Fitting a nanobody to an aromatic patch on a phage nuclease

A surface that sets greasy rings beside charged groups asks two things of a binder: it must cover the rings closely enough to exclude water, and it must leave the charges either solvated or paired. The site considered here has a helical tryptophan and phenylalanine, two nearby lysines, and a loop carrying tyrosine, isoleucine and cysteine. It belongs to the recombination enhancement RecA-dependent nuclease of an unclassified Caudoviricetes phage. All structures and outcomes described here are computed predictions, and none has been tested by experiment.

The target sequence is: MSIDYSTFAFPKGSPKIKKKVQIKNKTNKLAYKEKKRESILTDNMERCYICGSKKCDIHEIFGGCRRQKSIEHKLVIPVCRHDHSNIRNFENWLHKTAQKKFEETHTREEFIKEFGKSFI

The starting binder is a nanobody of 113 residues: DVQLVESGGGLVQPGGSLRLSCAASESISSDDDMAWYRQGPGEQRELVAVISSDGLAAYADSVKGRFTISRDNAKNMVYLLMSNLRPEDTAVYYCNRTGYGPWGQGTQVTVSS

In silico complex, binder last:
């Protein structure tokens, strides 16, 4: 068997092995996208959280090294391009809003463990 | 549900001032953040200013230094003091609790020479 280093992207492996790896990677991307579609801050992911317009991207409330934690806990909002260009001016407010919502079902201590500090 | 009614708009010359008011039908919760939004002709609605429950304010770049948001929880009121108004501030202004929700009728501000 050649090594079509499929096993993990190394020498060549069989086409069947490469296909399986590709399928798994696609499944992970789909699950990631589906997780980003939900928010504890709004039930409407089709309209901008700020202005209600269509054609939004998904904004993670806590960025940087905490971006995955924002996605995991559904602390995301849909934001149109216009409002996204202004969103840095409102980051402190968004951080407090997200923390308040998280703490409806978690403790302050749990929030600090996940996000590093309290914004309230 | 709290009903929010905006007022105080009007026609004003460039450089002028207006104070918008937002009256709530019920007490504003001490946990509620309040905001002013605006929608100009042919524009999308945008967040202009927000005031947290503890009184800290944040503003869009386009209005920093000219607009001041404030709240009076005893009177169930939120205000937007607008100074040094410009034609691009022409819009319908809306008050709301922060987050997505139903919108009132708003109050029209027109800045024209």
């Amino acid at each position: 068997m050649s090594i079509d280093y499929s096993t993990f992207a190394f020498p060549k492996g069989s086409p069947k092995i490469k296909k399986k790896v590709q399928i798994k990677n696609k499944t992970n991307k789909l699950a990631y996208k589906e997780k980003k579609r939900e928010s504890i801050l709004t039930d409407n992911m089709e309209r901008c959280y700020i202005c209600g317009s269509k054609k939004c991207d998904i904004h993670e409330i806590f960025g940087g090294c905490r971006r995955q934690k924002s996605i995991e806990h559904k602390l995301v909002i849909p934001v149109c391009r216009h409002d996204h260009s202004n969103i840095r001016n409102f980051e402190n407010w968004l951080h407090k809003t997200a923390q308040k919502k998280f703490e409806e079902t978690h403790t302050r201590e749990e929030f600090i463990k996940e996000f590093g500090k309290s914004f309230i | 549900d709290v009903q929010l009614v905006e007022s105080g708009g009007g026609l004003v010359q460039p450089g002028g001032s207006l104070r918008l008011s937002c009256a709530a039908s019920e007490s504003i919760s001490s946990d509620d953040d309040m905001a002013w939004y605006r929608q100009g002709p042919g524009e999308q609605r945008e967040l202009v200013a927000v005031i947290s429950s503890d009184g800290l304010a944040a503003y869009a770049d386009s209005v920093k230094g000219r607009f001041t948001i404030s709240r009076d929880n005893a009177k169930n009121m939120v205000y937007l003091l607008m100074s040094n108004l410009r034609p691009e501030d022409t819009a319908v202004y809306y008050c709301n609790r922060t987050g997505y929700g139903p919108w009132g009728q708003g109050t029209q501000v027109t800045v024209s020479s």

Residues are numbered sequentially along each chain, without an antibody numbering scheme. At the start, the binder's variable loops, the CDRs, gather around target Phe90 and Trp93. Binder Asp33 hydrogen-bonds to Trp93, Thr98 rests against that ring, Ala58 meets Phe90, and Val50 touches both. Binder Leu56 lies along target Lys96. From the framework, Tyr37 and Leu47 contact target Ile50, Leu47 also meets both rings, and Glu46 hydrogen-bonds to target His82. Each step makes one substitution in the running best, which is initially this design.

The first step changes aspartate 33 to glutamate in CDR1, and predicted affinity stays about level. The longer acid hydrogen-bonds to target Tyr49 and now simply leans on Trp93. The pose shifts: binder Ser52 takes up a hydrogen bond to Trp93, Leu56 reaches that ring, and Tyr37 meets target Cys51, while Thr98 loses its contact with Trp93. The gains and losses seem to cancel, and the substitution is not kept.

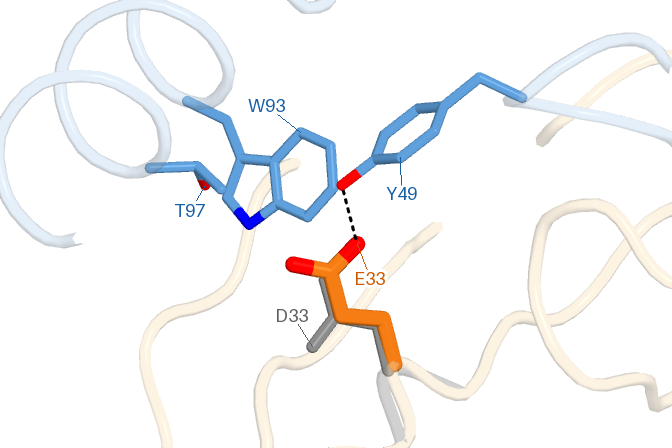
Aspartate 33 to glutamate near target Tyr49, Trp93 and Thr97, with the old binder laid onto the new pose, the old side chain gray, the new one orange and target residues blue. Each close-up shows one of several predicted models, with close polar atoms joined by dashes; the description keeps to bonds found in a majority of the models.

Changing aspartate 54 to tyrosine, in CDR2, makes little difference to predicted affinity. The aspartate only grazes target Lys96, whereas the tyrosine lies against both Lys96 and Lys100, whose long hydrocarbon stems can suit a ring. The pose moves, bringing binder Tyr37 onto target Cys51 and binder Leu56 onto Trp93. The extra contact brings no net benefit, so aspartate stays.

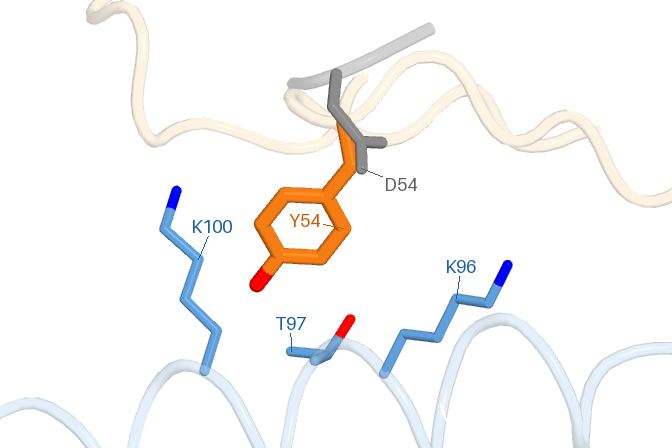
Aspartate 54 to tyrosine beside target Lys96, Thr97 and Lys100, with the old binder superposed on the new pose.

Next comes aspartate 33 to phenylalanine, and predicted affinity holds steady. The hydrogen bond to target Trp93 gives way to packing against the same residue. Contact between aromatic rings may repay the lost polar bond, but it does no more than that, and the starting design remains the running best.

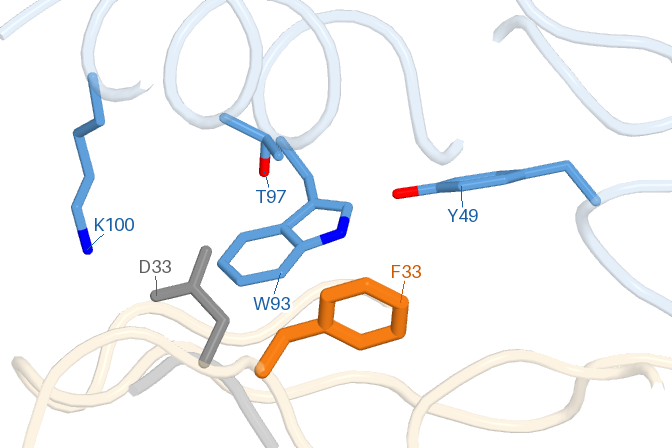
Aspartate 33 to phenylalanine, with target Tyr49, Trp93, Thr97 and Lys100.

With aspartate 33 to leucine, predicted affinity falls. The variant cannot be placed reliably on the target, so nothing can be said about what replaces the hydrogen bond to Trp93. One reading is that an acid or a flat ring can partner this tryptophan, while a branched aliphatic group does so less well. Leucine is discarded.

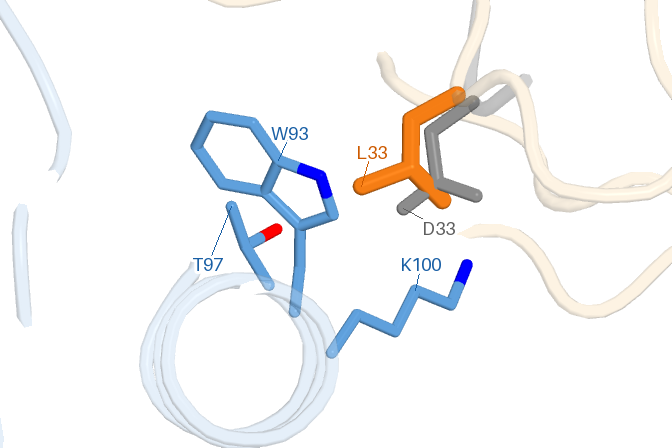
Aspartate 33 to leucine, with the variant laid onto the earlier pose near target Trp93, Thr97 and Lys100.

Valine 50 to tyrosine, in CDR2, makes predicted affinity fall sharply. Valine sits against both target Phe90 and Trp93, in the middle of the interface, and the tyrosine variant has no dependable binding geometry. A long, rigid phenol probably needs more room than those rings leave. Valine is retained.

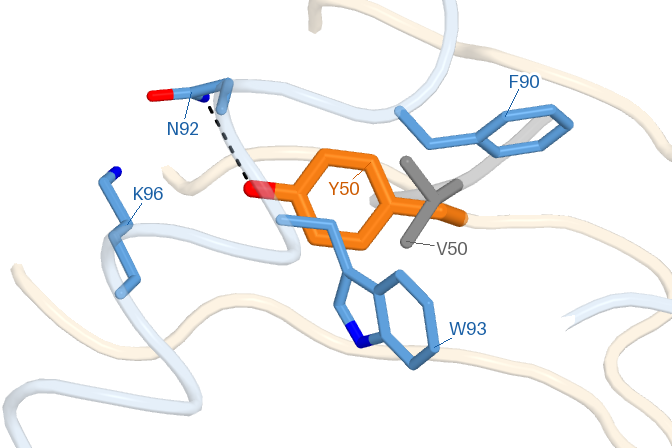
Valine 50 to tyrosine among target Phe90, Asn92, Trp93 and Lys96.

The next step takes alanine 57 to threonine, also in CDR2, and predicted affinity rises. Neither residue makes a lasting contact with the target, so direct contacts do not explain the gain. Threonine branches at its beta carbon and favors an extended backbone, which might steady its contacting neighbors Leu56 and Ala58, though that is conjecture. The Thr57 design becomes the running best.

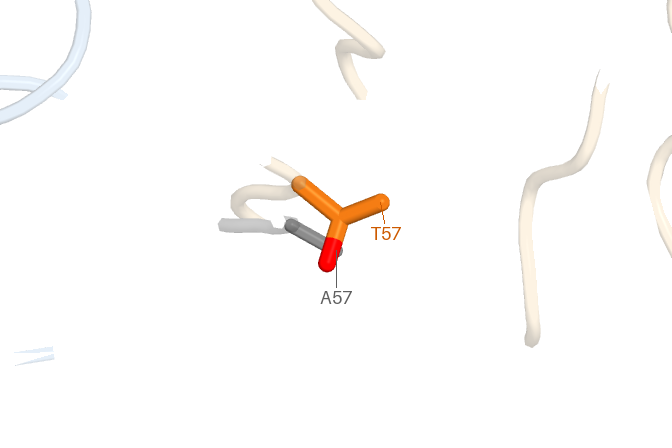
Alanine 57 to threonine, with no target residue near enough to be drawn.

On that background, alanine 58 to valine leaves predicted affinity about where it was. This CDR2 position keeps its contact with target Phe90 and extends to Trp93, while binder Asp61 comes against target Asn89. There appears to be room for a slightly larger nonpolar group but little reward for it. Alanine stays.

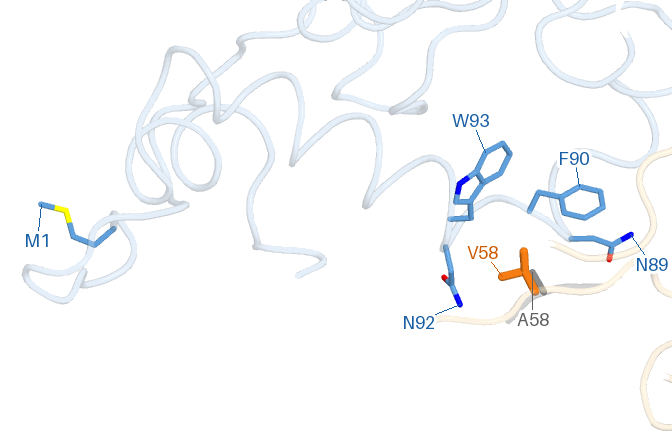
Alanine 58 to valine, with target residues including Asn89, Phe90, Asn92 and Trp93.

When the substitution is aspartate 54 to asparagine, predicted affinity falls. The amide is nearly the same size but uncharged, and the faint contact with target Lys96 disappears. Aspartate may benefit from attraction to the nearby lysines, which acts even without close contact. Tyrosine, also neutral, perhaps makes up for that loss through packing that asparagine cannot offer. The running best keeps Asp54.

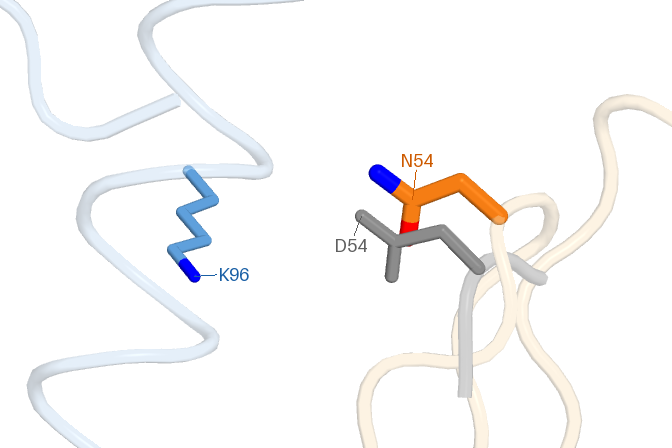
Aspartate 54 to asparagine near target Lys96.

Valine 50 to isoleucine produces no appreciable change in predicted affinity. Isoleucine contacts target Phe90 and Trp93 just as valine does. Both side chains are nonpolar and beta-branched, and the extra carbon seems to fit without adding anything useful. It is not carried forward.

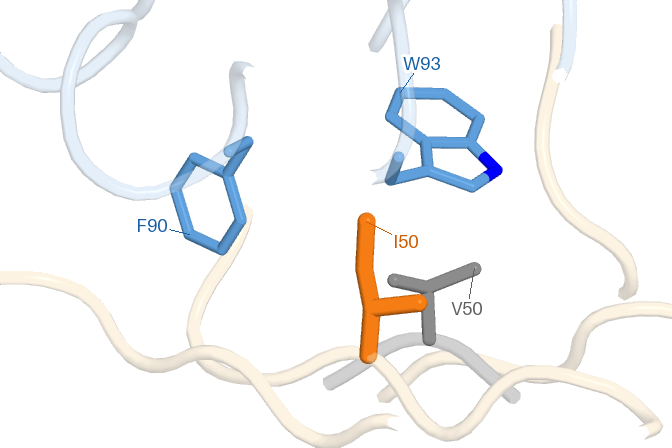
Valine 50 to isoleucine, with target Phe90 and Trp93.

Valine 50 to threonine brings a large fall in predicted affinity. Threonine still touches target Phe90 and Trp93, so the contacts alone do not account for the loss. It has almost the shape of valine, with a hydroxyl in place of a methyl. The likely cost is burying that hydroxyl against aromatic rings, where it gives up water without finding a good hydrogen-bond partner. Valine remains.

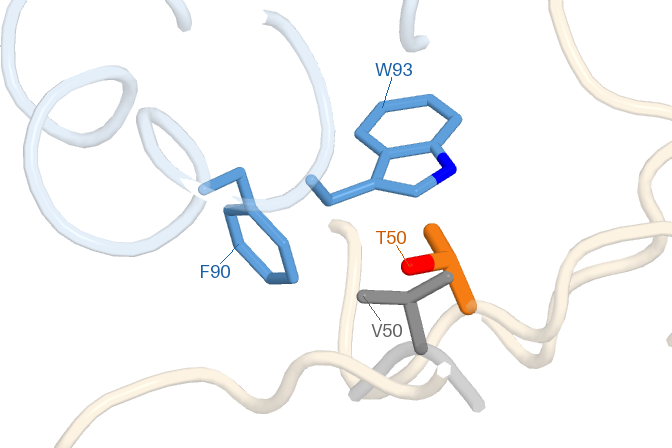
Valine 50 to threonine beside target Phe90 and Trp93.

Aspartate 33 to glutamate now returns in the Thr57 design, and predicted affinity falls. In this running best, Asp33 hydrogen-bonds to target Trp93, rests against it and forms a salt bridge with Lys100. Glutamate preserves all of these, leaving the loss unexplained by contacts, and it is not kept. The same substitution is neutral in the starting design, where the pose shifts, so an outcome need not transfer between even closely related backgrounds.

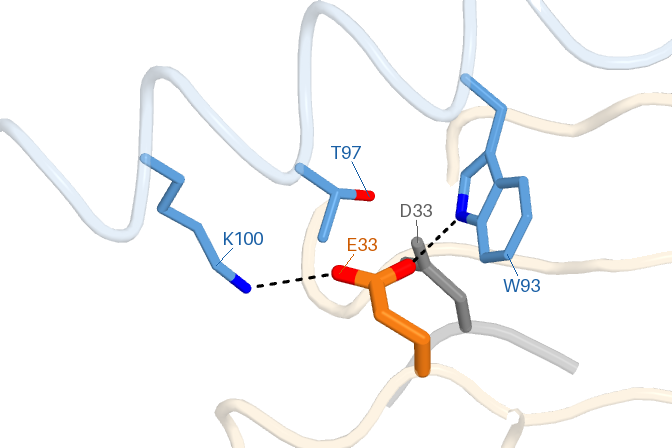
Aspartate 33 to glutamate, with target Trp93, Thr97 and Lys100.

After serine 53 to glycine in CDR2, predicted affinity is much the same. Serine just brushes target Lys100, and glycine has no persistent contact. The serine side chain apparently contributes little, but removing it gains nothing, and the running best stands.

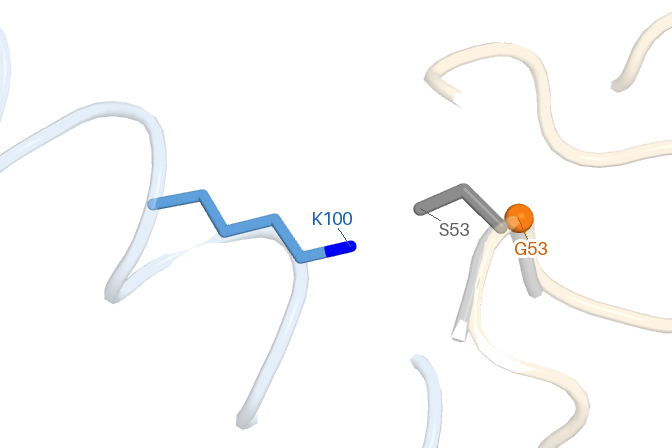
Serine 53 to glycine near target Lys100.

The following step is valine 50 to phenylalanine, and predicted affinity falls steeply. Where valine nestles against target Phe90 and Trp93, the phenylalanine variant has no trustworthy placement. Since it fares as poorly as tyrosine while lacking the hydroxyl, the bulk of the ring is the probable cause in both cases. Valine stays in place.

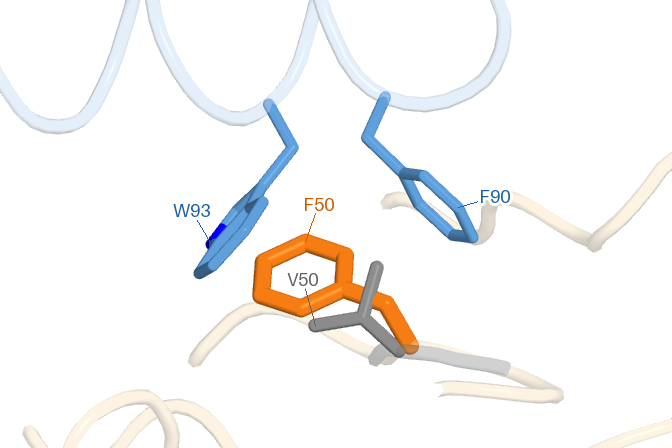
Valine 50 to phenylalanine, with the variant laid onto the earlier pose beside target Phe90 and Trp93.

In the binder's CDR3, tyrosine 100 to phenylalanine leaves predicted affinity essentially unchanged. Neither ring holds a steady contact with the target, which is consistent with the hydroxyl being dispensable here. The binder keeps its tyrosine.

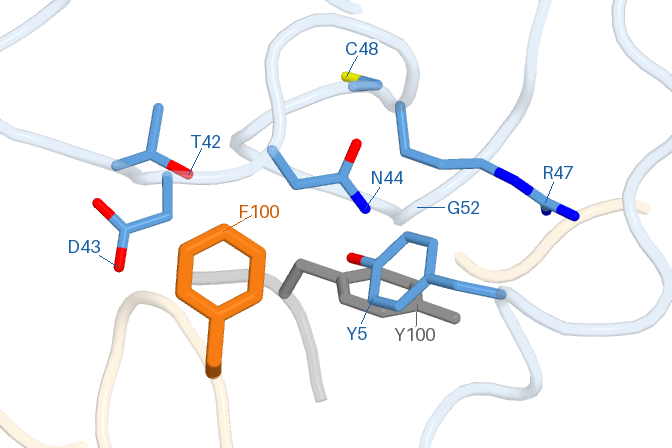
Binder tyrosine 100 to phenylalanine, with target residues including Tyr5, Asp43, Arg47 and Cys48.

Also in CDR3, threonine 98 to isoleucine makes predicted affinity rise. Threonine touches only target Trp93, while isoleucine spans Trp93 and Tyr49, linking the target's helix and loop with a nonpolar surface. Next door, binder Gly99 gains a backbone-to-backbone hydrogen bond with target Ile50. In the framework, Gln44 now packs against target His82 and hydrogen-bonds to it, while Lys64 loses a hydrogen bond to target Asn89. Better coverage of the rings and closer pairing with the loop plausibly outweigh that loss. Ile98 joins Thr57 in the running best.

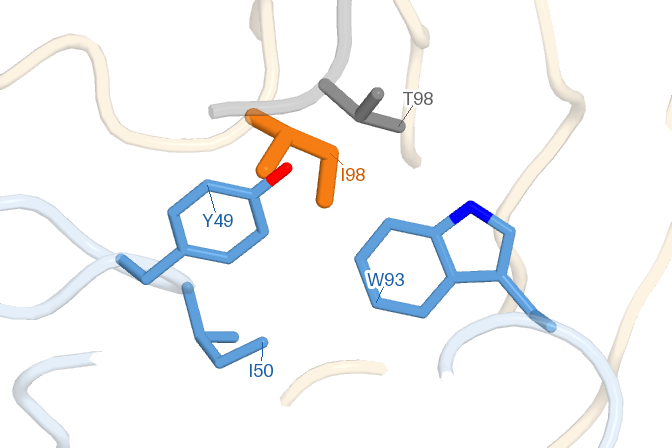
Threonine 98 to isoleucine, with target Tyr49, Ile50 and Trp93.

Back in CDR2, leucine 56 to tyrosine gives a rise in predicted affinity. Leucine contacts only target Lys96, whereas tyrosine keeps that contact and also reaches Asn92 and Trp93. These residues lie about a helical turn apart, and a broad, flat ring seems well suited to lying across them. The running best now carries Tyr56, Thr57 and Ile98.

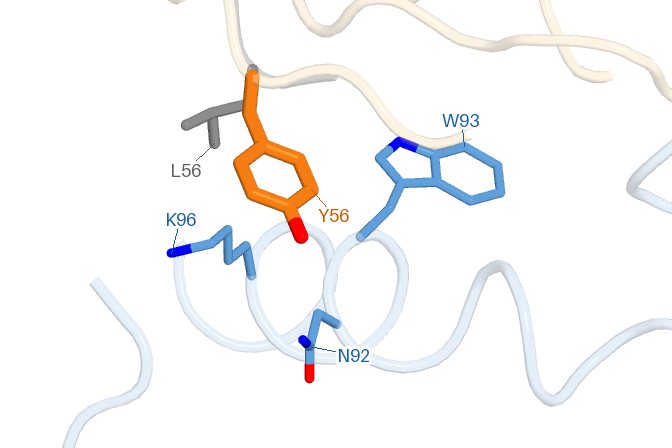
Leucine 56 to tyrosine beside target Asn92, Trp93 and Lys96.

With serine 53 to aspartate, predicted affinity hardly moves. The glancing contact with target Lys100 becomes a salt bridge. Pairing two charges costs each of them some hydration, which may be why this one brings no net gain. Serine is kept.

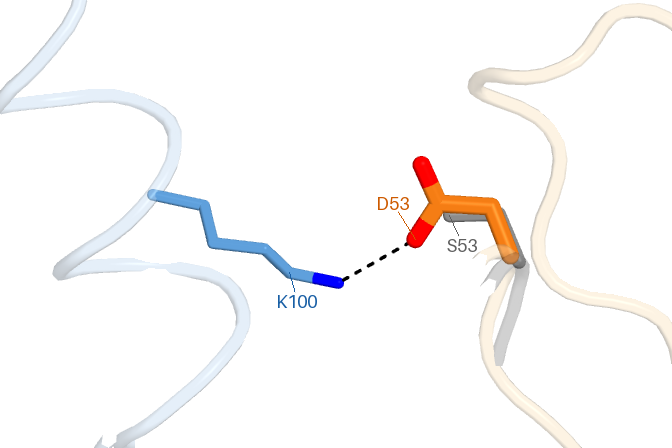
Serine 53 to aspartate near target Lys100.

Tyrosine 59 to glutamate, in CDR2, leaves predicted affinity roughly level. Both side chains only skim target Asn89 and Phe90. That a ring and an acid fare alike suggests that this position lies at the margin of the interface. The substitution is not carried forward.

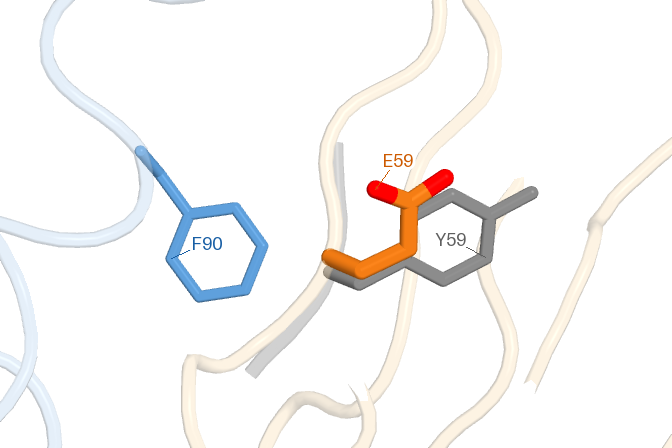
Tyrosine 59 to glutamate near target Phe90.

On changing valine 50 to tryptophan, predicted affinity falls a long way. Valine's packing against target Phe90 and Trp93 gives way to a complex that cannot be modelled with confidence. As with tyrosine and phenylalanine, the side chain is probably too large for the space, and valine is retained.

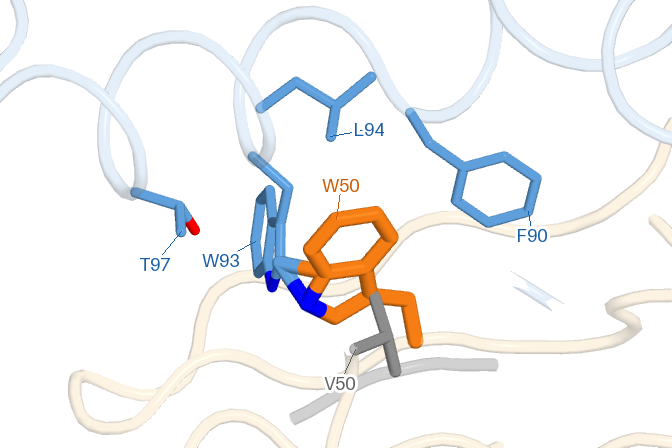
Valine 50 to tryptophan among target Phe90, Trp93, Leu94 and Thr97.

The best design overall combines alanine 57 to threonine, threonine 98 to isoleucine and leucine 56 to tyrosine. Its predicted affinity is far above that of the start, and its interface is modelled with confidence.

Its sequence is: DVQLVESGGGLVQPGGSLRLSCAASESISSDDDMAWYRQGPGEQRELVAVISSDGYTAYADSVKGRFTISRDNAKNMVYLLMSNLRPEDTAVYYCNRIGYGPWGQGTQVTVSS

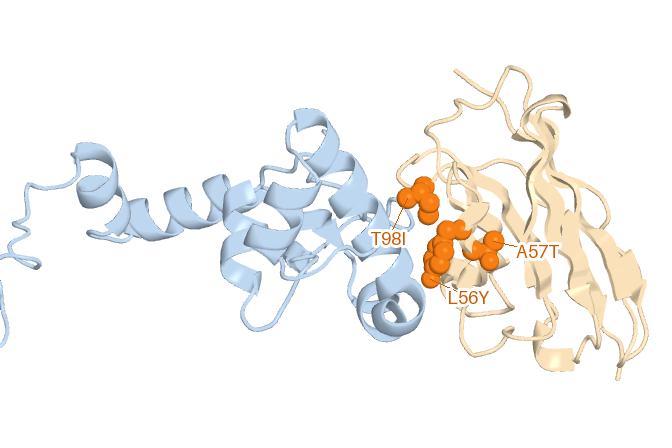
The whole final complex, with the target pale blue, the binder pale orange, and the substituted side chains Tyr56, Thr57 and Ile98 as orange spheres.

Against this target, the predictions favor a closely fitted nonpolar surface over Phe90 and Trp93. Binder position 50 is the most demanding of those tried and calls for valine or isoleucine, with Leu47 and a small nonpolar residue at 58 also covering Phe90. Larger side chains pay off around this center: isoleucine at 98 bridges target Trp93 and Tyr49, and tyrosine at 56 lies across target Asn92, Trp93 and Lys96. Threonine is favored at 57 despite having no steady contact. In the final model, the target's loop is also held by binder Tyr37, Leu47, Trp103 and the backbone of Gly99, though no step varies those positions.

Among the polar positions, the predictions favor keeping aspartate at 33, where it hydrogen-bonds to target Trp93, and at 54, where it pairs with target Lys100 in the final model. Binder positions 53, 59 and 100 are indifferent to the substitutions tried. The choices to avoid are leucine at 33, glutamate at 33 once Thr57 is present, asparagine at 54 and, above all, an aromatic ring or a hydroxyl at binder position 50.